Researcher: The binder covers an exposed strand edge, a nearby helix and flanking loops on a thioesterase domain-containing protein from the Bacteroidota/Chlorobiota group.

The target is: MPELFILITCLYNHSKIMFKQKIKINFYDCDPAGILFYANLFKFAHKTYEALIESFELEDGYFDNENFVVPIIHTEGNYFIPMKPGNEIEVSVYVSQLRNSSFELTYNFTNENSNTNAQVKTVHVFVEKDSFEKIKVPDEILKNLEANRG

The starting minibinder is: GRIRIEVTENGNYFRFKISVDDPDPEDIRAAQAIFEELLQFLDDNPGSVSLEDLEDYLERVLERYQ

Predicted starting complex, target first:
């Protein structure tokens, strides 16, 4: 009985870690009105995506894989609360949908008061490099995506 | 399906969406190219691009993939 309790506690603690990064809004990221230009949400989201994938420590490459590529076929951004130079923003990301050949990431941009300034969603599809025919998400990657499921 | 770009602006609220429904391999290639061009455009034009300029740019990119 003690071994089962310890195992359950370990699994429970392991599932609480969410991938997130802090970013700082710089003057050069803003429009002439001094507000973060909304399209730069996609630039920050893409950097967060790259960091998430890097954290998987995959045996084979992801962005430089010889057999597949993972294009984005859908992106949407919703910008609710202006972000300005000097604001400190936390970007969190999780897998919001996981399918046979694709996955959706949801990114939340939150301020110090835990209000949501913006949200981005992207859909990524695994395809064979030459034909661009859809393939199954490779098992090692699938495992990591499941571990980051929201 | 066709690649679509949708932009909505209302006060401080902005929504921007690029999507393709039921994509075949050619649609996926085009989407990849458009996203690469979008990211490059943003790197080349930090903080000085209007919504209208971005829309015009992406529409010109889309014309190359029709």

How do they fit together?

Modeller: The binder's second strand pairs with the target's Ile73 to Tyr79, while its helices cover Pro71, Phe132, Tyr38 and His46. Every structure and outcome here is a computed prediction, not a measurement.

Researcher: Take Phe16→Tyr with Lys17→Pro in the binder. Phe16 packs against the target's Tyr38 and Phe42 and pairs with Gly77; Lys17 touches His74.

Modeller: The modelled interaction gets much weaker. The binder's strand slips, pairing Tyr16 with the target's Thr75. Proline lacks a backbone NH and suits strands poorly, though either mutation could be responsible.

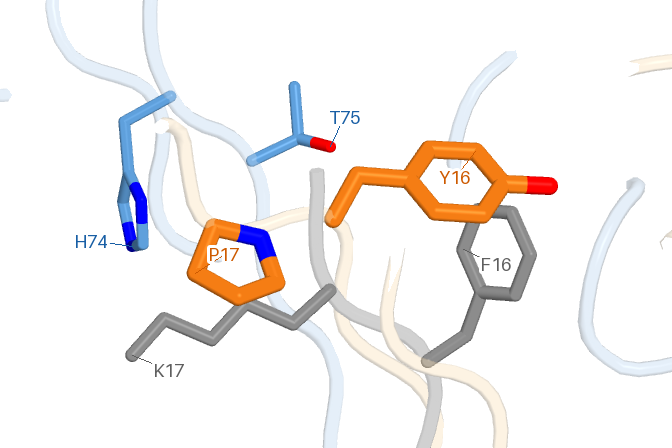
Phe16→Tyr and Lys17→Pro near target His74 and Thr75, with the old binder overlaid on the new pose, old side chains gray, new ones orange and target residues blue. Dashes in these pictures mark polar contacts in a single prediction; the text follows the consensus of the predictions, so the two can differ.

Researcher: What about Ile18→Asn with Phe35→Leu? Both touch the target's Thr75, Ile18 also through its backbone, and Phe35 reaches Ile72.

Modeller: This pair weakens the modelled interaction. Both lose Thr75, and Asn18 only grazes Ile73. Less nonpolar cover and looser strand pairing may both contribute.

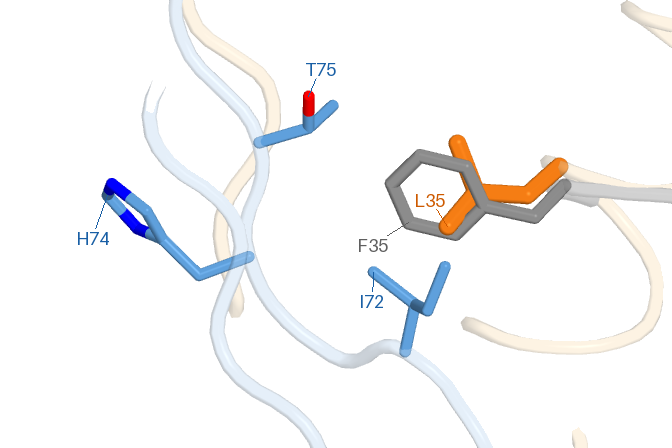
Phe35→Leu beside target Ile72, His74 and Thr75.

Researcher: And Ile18→Tyr with Ala31→Phe, where the alanine rests on the target's Ile73?

Modeller: Predicted strength is about the same. Tyr18 keeps the Thr75 contacts and Phe31 adds Ile72, so there seems to be room for rings, without net benefit.

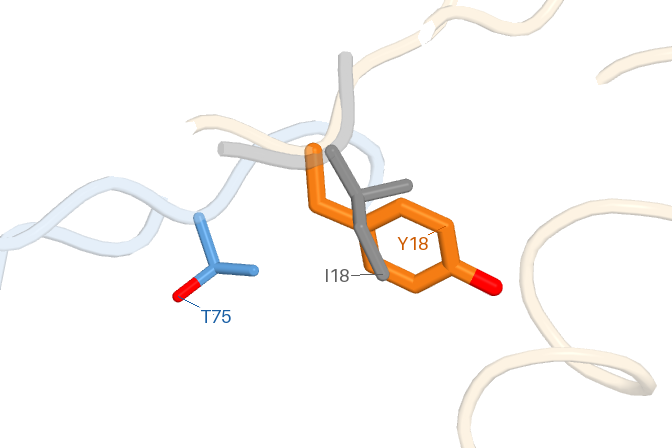
Ile18→Tyr beside target Thr75.

Researcher: Next are Asn12→Asp and Leu39→Met, at residues touching the target's Pro82 and His46 respectively.

Modeller: The modelled interaction hardly changes. Met39 also reaches the target's Phe42, while Asp12 only brushes Pro82 and Tyr79. A small gain and loss may cancel.

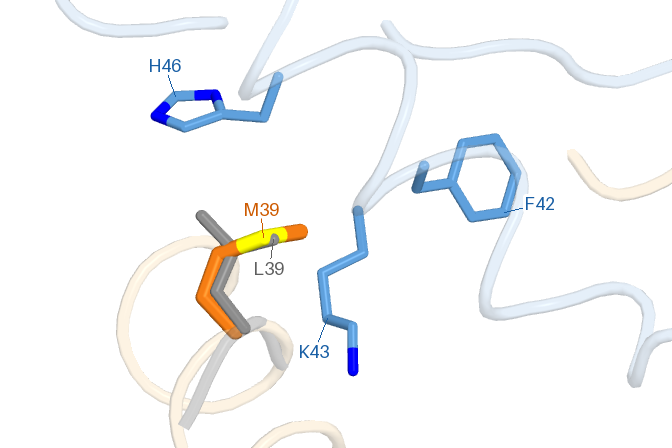
Leu39→Met near target Phe42, Lys43 and His46.

Researcher: Does Ile18→Met alone matter, at that Thr75 contact?

Modeller: It leaves the modelled interaction about level. Met18 loses the packing but keeps the backbone pairing and adds a hydrogen bond with the target's His74. The pairing may matter more than the side chain.

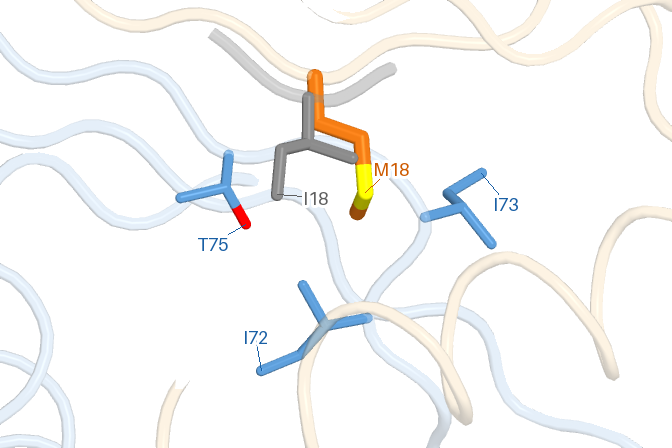
Ile18→Met near target Ile72, Ile73 and Thr75.

Researcher: Consider Gln32→Ser with Leu38→Asn. Gln32 lies against the target's Pro71 and Phe132; the binder's Leu38 just skims Phe42.

Modeller: The result is a far weaker modelled interaction. Ser32 no longer reaches Phe132, and Asn38 has no lasting target contact. Shortening the glutamine may matter, as may putting a poor helix former at 38.

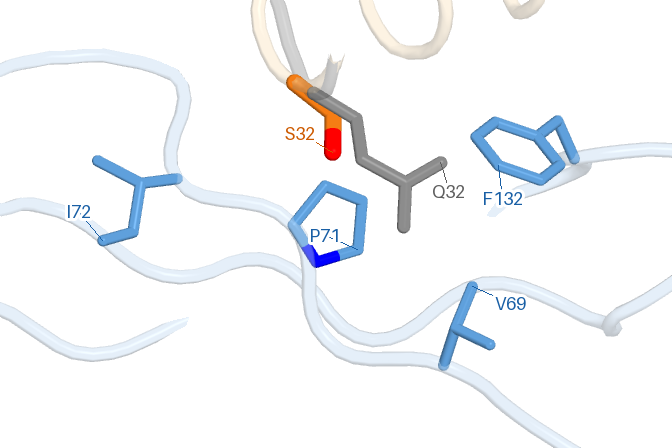
Gln32→Ser near target Val69, Pro71, Ile72 and Phe132.

Researcher: How do Tyr13→Phe and Arg15→Phe fare? Tyr13 hydrogen-bonds to the target's Asn78 and touches Phe80, and Arg15 forms a salt bridge with Glu76.

Modeller: The modelled interaction weakens sharply, and the binder's placement is too uncertain to read contacts. Losing both polar groups plausibly leaves the strand poorly anchored.

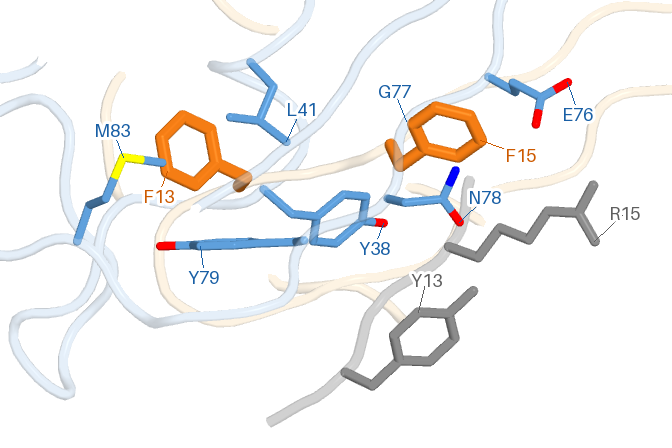
Tyr13→Phe and Arg15→Phe overlaid on the earlier pose, near target Glu76, Gly77, Asn78 and Tyr79.

Researcher: Now Phe14→Gly with Ile18→Leu. Phe14 touches the target's Tyr38 and Tyr79, pairing with the latter's backbone; Ile18 sits on Thr75.

Modeller: The modelled interaction gets stronger, and this variant replaces the start as the incumbent. Both positions keep their backbone bonds but lose packing, while the binder's Val49 shifts from the target's Phe37 to Ala39. Removing the ring may let the binder settle, though neither mutation is isolated.

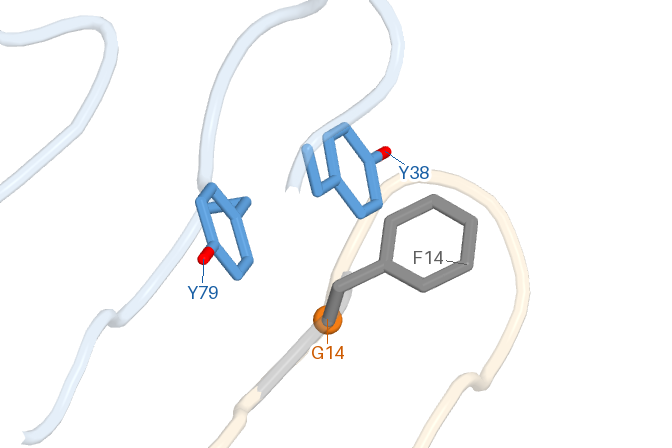
Phe14→Gly beside target Tyr38 and Tyr79.

Researcher: On that incumbent, what does Phe16→Leu do? The ring now touches the target's Phe42, and the backbone pairs with Gly77.

Modeller: It strengthens the modelled interaction and is carried forward. Leu16 keeps both contacts and adds packing and a hydrogen bond with the target's Tyr38. A smaller nonpolar side chain probably fits better among these rings.

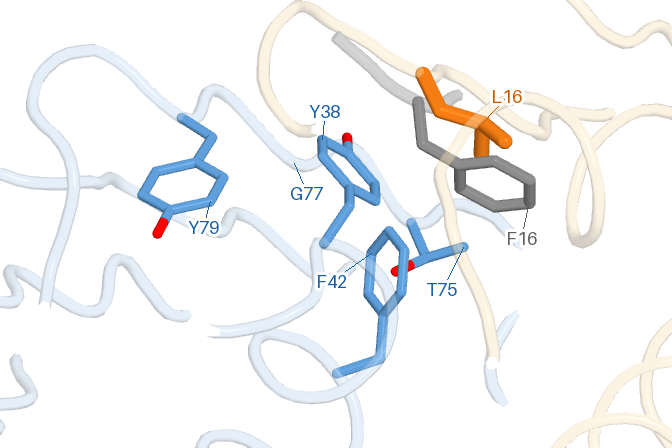
Phe16→Leu near target Tyr38, Phe42, Thr75, Gly77 and Tyr79.

Researcher: Then Asn12→Asp with Tyr13→Arg? Asn12 now hydrogen-bonds to the target's Asp31, and Tyr13 lies on Tyr79 and Pro82.

Modeller: That gives a weaker modelled interaction. Asp12 trades Asp31 for Pro82, and Arg13 touches Phe80. Repulsion between the aspartates or loss of the ring could explain it.

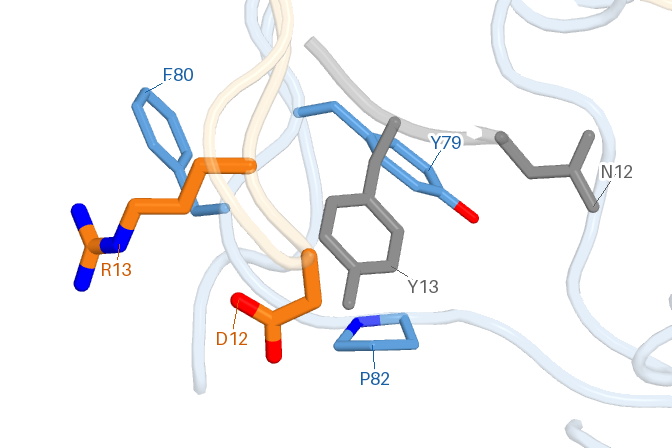
Asn12→Asp and Tyr13→Arg near target Tyr79, Phe80 and Pro82, with the old binder overlaid on the new pose.

Researcher: Take Arg15→Phe with Gln32→Leu. Arg15 meets the target's Glu76 and Asn78, and Gln32 its Pro71 and Phe132.

Modeller: Predicted strength falls a long way. Leu32 keeps both partners, but Phe15 keeps only Asn78, so the missing salt bridge is a likely contributor.

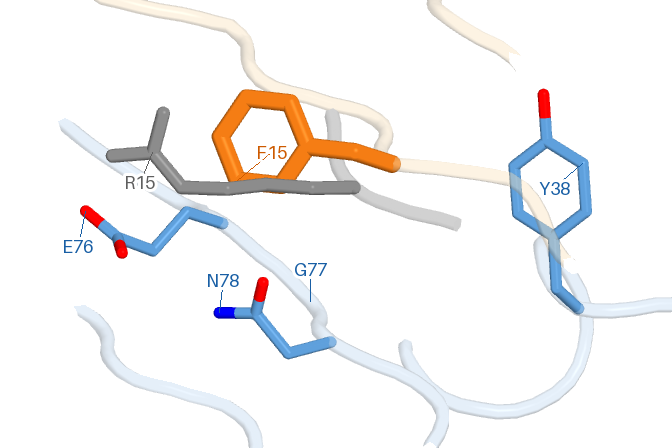
Arg15→Phe near target Tyr38, Glu76, Gly77 and Asn78.

Researcher: And Gln32→Leu alone, at the same Pro71 and Phe132 site?

Modeller: The modelled interaction is weaker, though by less, suggesting that Arg15→Phe carries its own cost. Leucine touches the same target residues, so its contacts don't explain the decline.

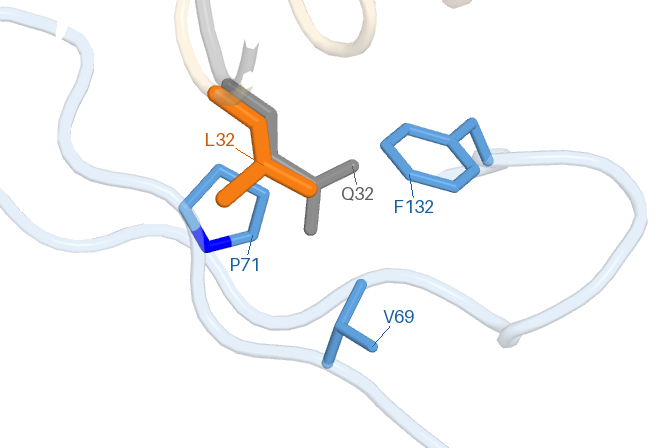
Gln32→Leu near target Val69, Pro71 and Phe132.

Researcher: What of Ile5→Val with Ala31→Met? Ile5 has no regular target contact, and Ala31 touches the target's Ile73.

Modeller: Together they make the modelled interaction stronger, giving a new incumbent. Val5 stays off the interface, Met31 touches Ile73, and the binder's Tyr13 returns to the target's Asn78 and Phe80. Methionine may cover Ile73 more fully, but the credit can't be divided.

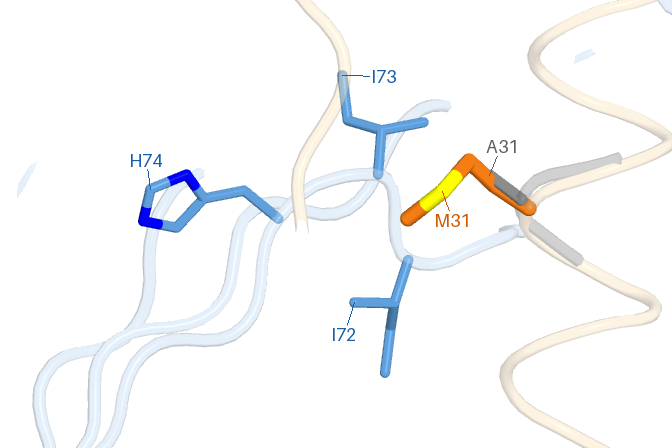
Ala31→Met near target Ile72, Ile73 and His74.

Researcher: Next, Gln32→Ile with Leu51→Phe. Gln32 still meets the target's Pro71 and Phe132, and Leu51 its Tyr38.

Modeller: A much weaker modelled interaction follows. Those partners remain, but the binder's Pro25 loses the target's Glu133, and its Ile28 loses Ile73 and Lys134. Either mutation might nudge the first helix out of place.

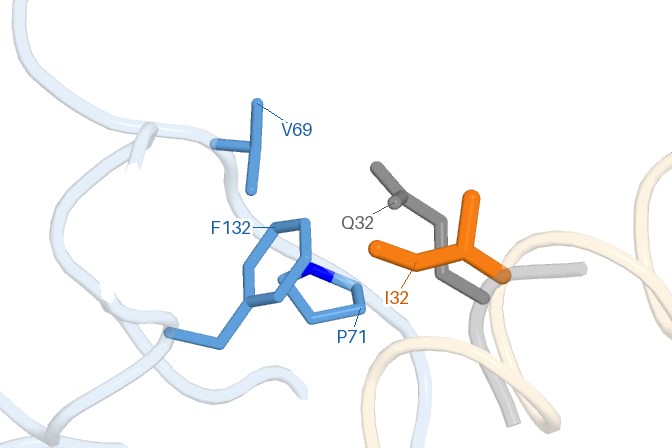
Gln32→Ile near target Val69, Pro71 and Phe132.

Researcher: How about Leu51→Tyr alone, against the target's Tyr38?

Modeller: The modelled interaction weakens. Tyr51 still touches Tyr38, but the binder's Val49 loses its packing and backbone bond with the target's Ala39. The bulkier ring may displace that loop, outweighing a new salt bridge from binder Asp43 to target Lys43.

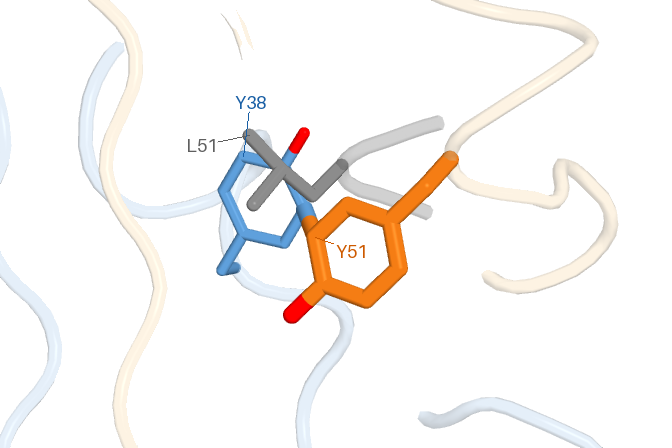
Leu51→Tyr beside target Tyr38.

Researcher: And Gly14→Trp with Gln32→Val? Gly14 pairs with the target's Tyr79 backbone, and Gln32 spans Pro71 and Phe132.

Modeller: Here the modelled interaction is far weaker. Trp14 adds packing on the target's Tyr38 and Tyr79, but Val32 loses Phe132, and the Val49 backbone bond to target Ala39 goes. Crowding at 14 and short reach at 32 are both plausible.

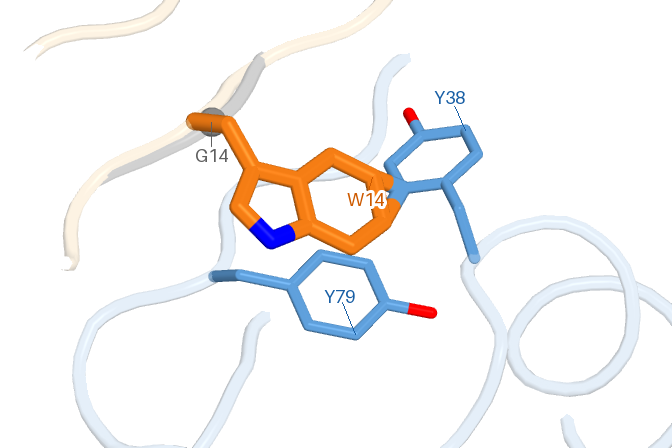
Gly14→Trp beside target Tyr38 and Tyr79.

Researcher: What about Arg15→Thr with Leu51→Tyr? Arg15 holds the target's Glu76 and Asn78, and Leu51 touches Tyr38.

Modeller: The modelled interaction comes out weaker. Thr15 hydrogen-bonds to Asn78 but gives up the salt bridge, and Tyr51 stays on Tyr38. Leu51→Tyr already costs something alone, so threonine's share is unclear.

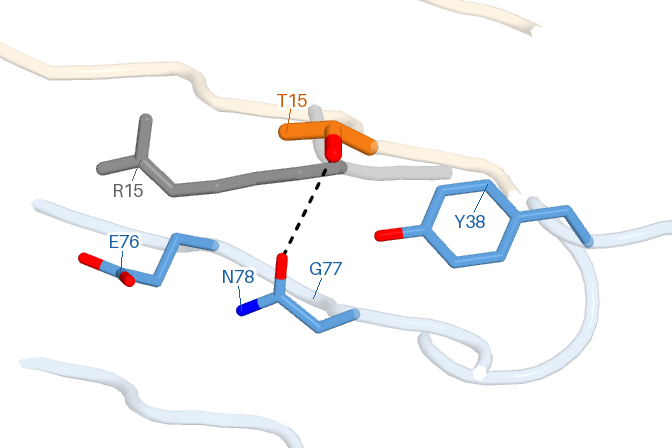
Arg15→Thr near target Tyr38, Glu76, Gly77 and Asn78.

Researcher: Which design is best overall?

Modeller: The incumbent, carrying Ile5→Val, Phe14→Gly, Phe16→Leu, Ile18→Leu and Ala31→Met. Its interface is confidently predicted, and its modelled interaction is far stronger than the start's.

Its sequence is: GRIRVEVTENGNYGRLKLSVDDPDPEDIRAMQAIFEELLQFLDDNPGSVSLEDLEDYLERVLERYQ

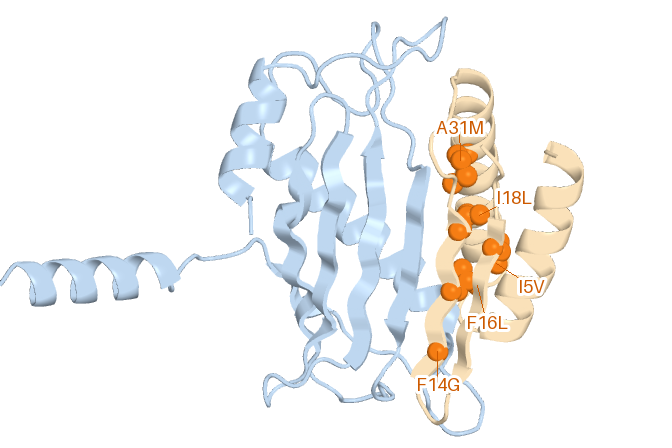
The final complex, with the target pale blue, the binder pale orange and side chains that differ from the start as orange spheres.

Researcher: So what does this target want from a binder?

Modeller: The predictions favor an unbroken strand, with binder positions 14, 16, 18 and 20 pairing to the target's Tyr79, Gly77, Thr75 and Ile73. Leucine beats phenylalanine at 16, the best design has glycine at 14, and 18 accepts several largely nonpolar side chains. Binder Tyr13 and Arg15 supply polar partners for the target's Asn78 and Glu76.

On the binder's first helix, they favor nonpolar Ile28, Met31 and Phe35 over the target's Pro71 to Thr75 stretch, with Gln32 reaching Phe132. Binder Leu51 suits the target's Tyr38, leaving binder Val49 bonded to Ala39.

They argue against phenylalanine at 15, leucine at 32 and tyrosine at 51. Proline in the strand, tryptophan at 14 and other replacements at 32 also look risky, though each appears only alongside another mutation.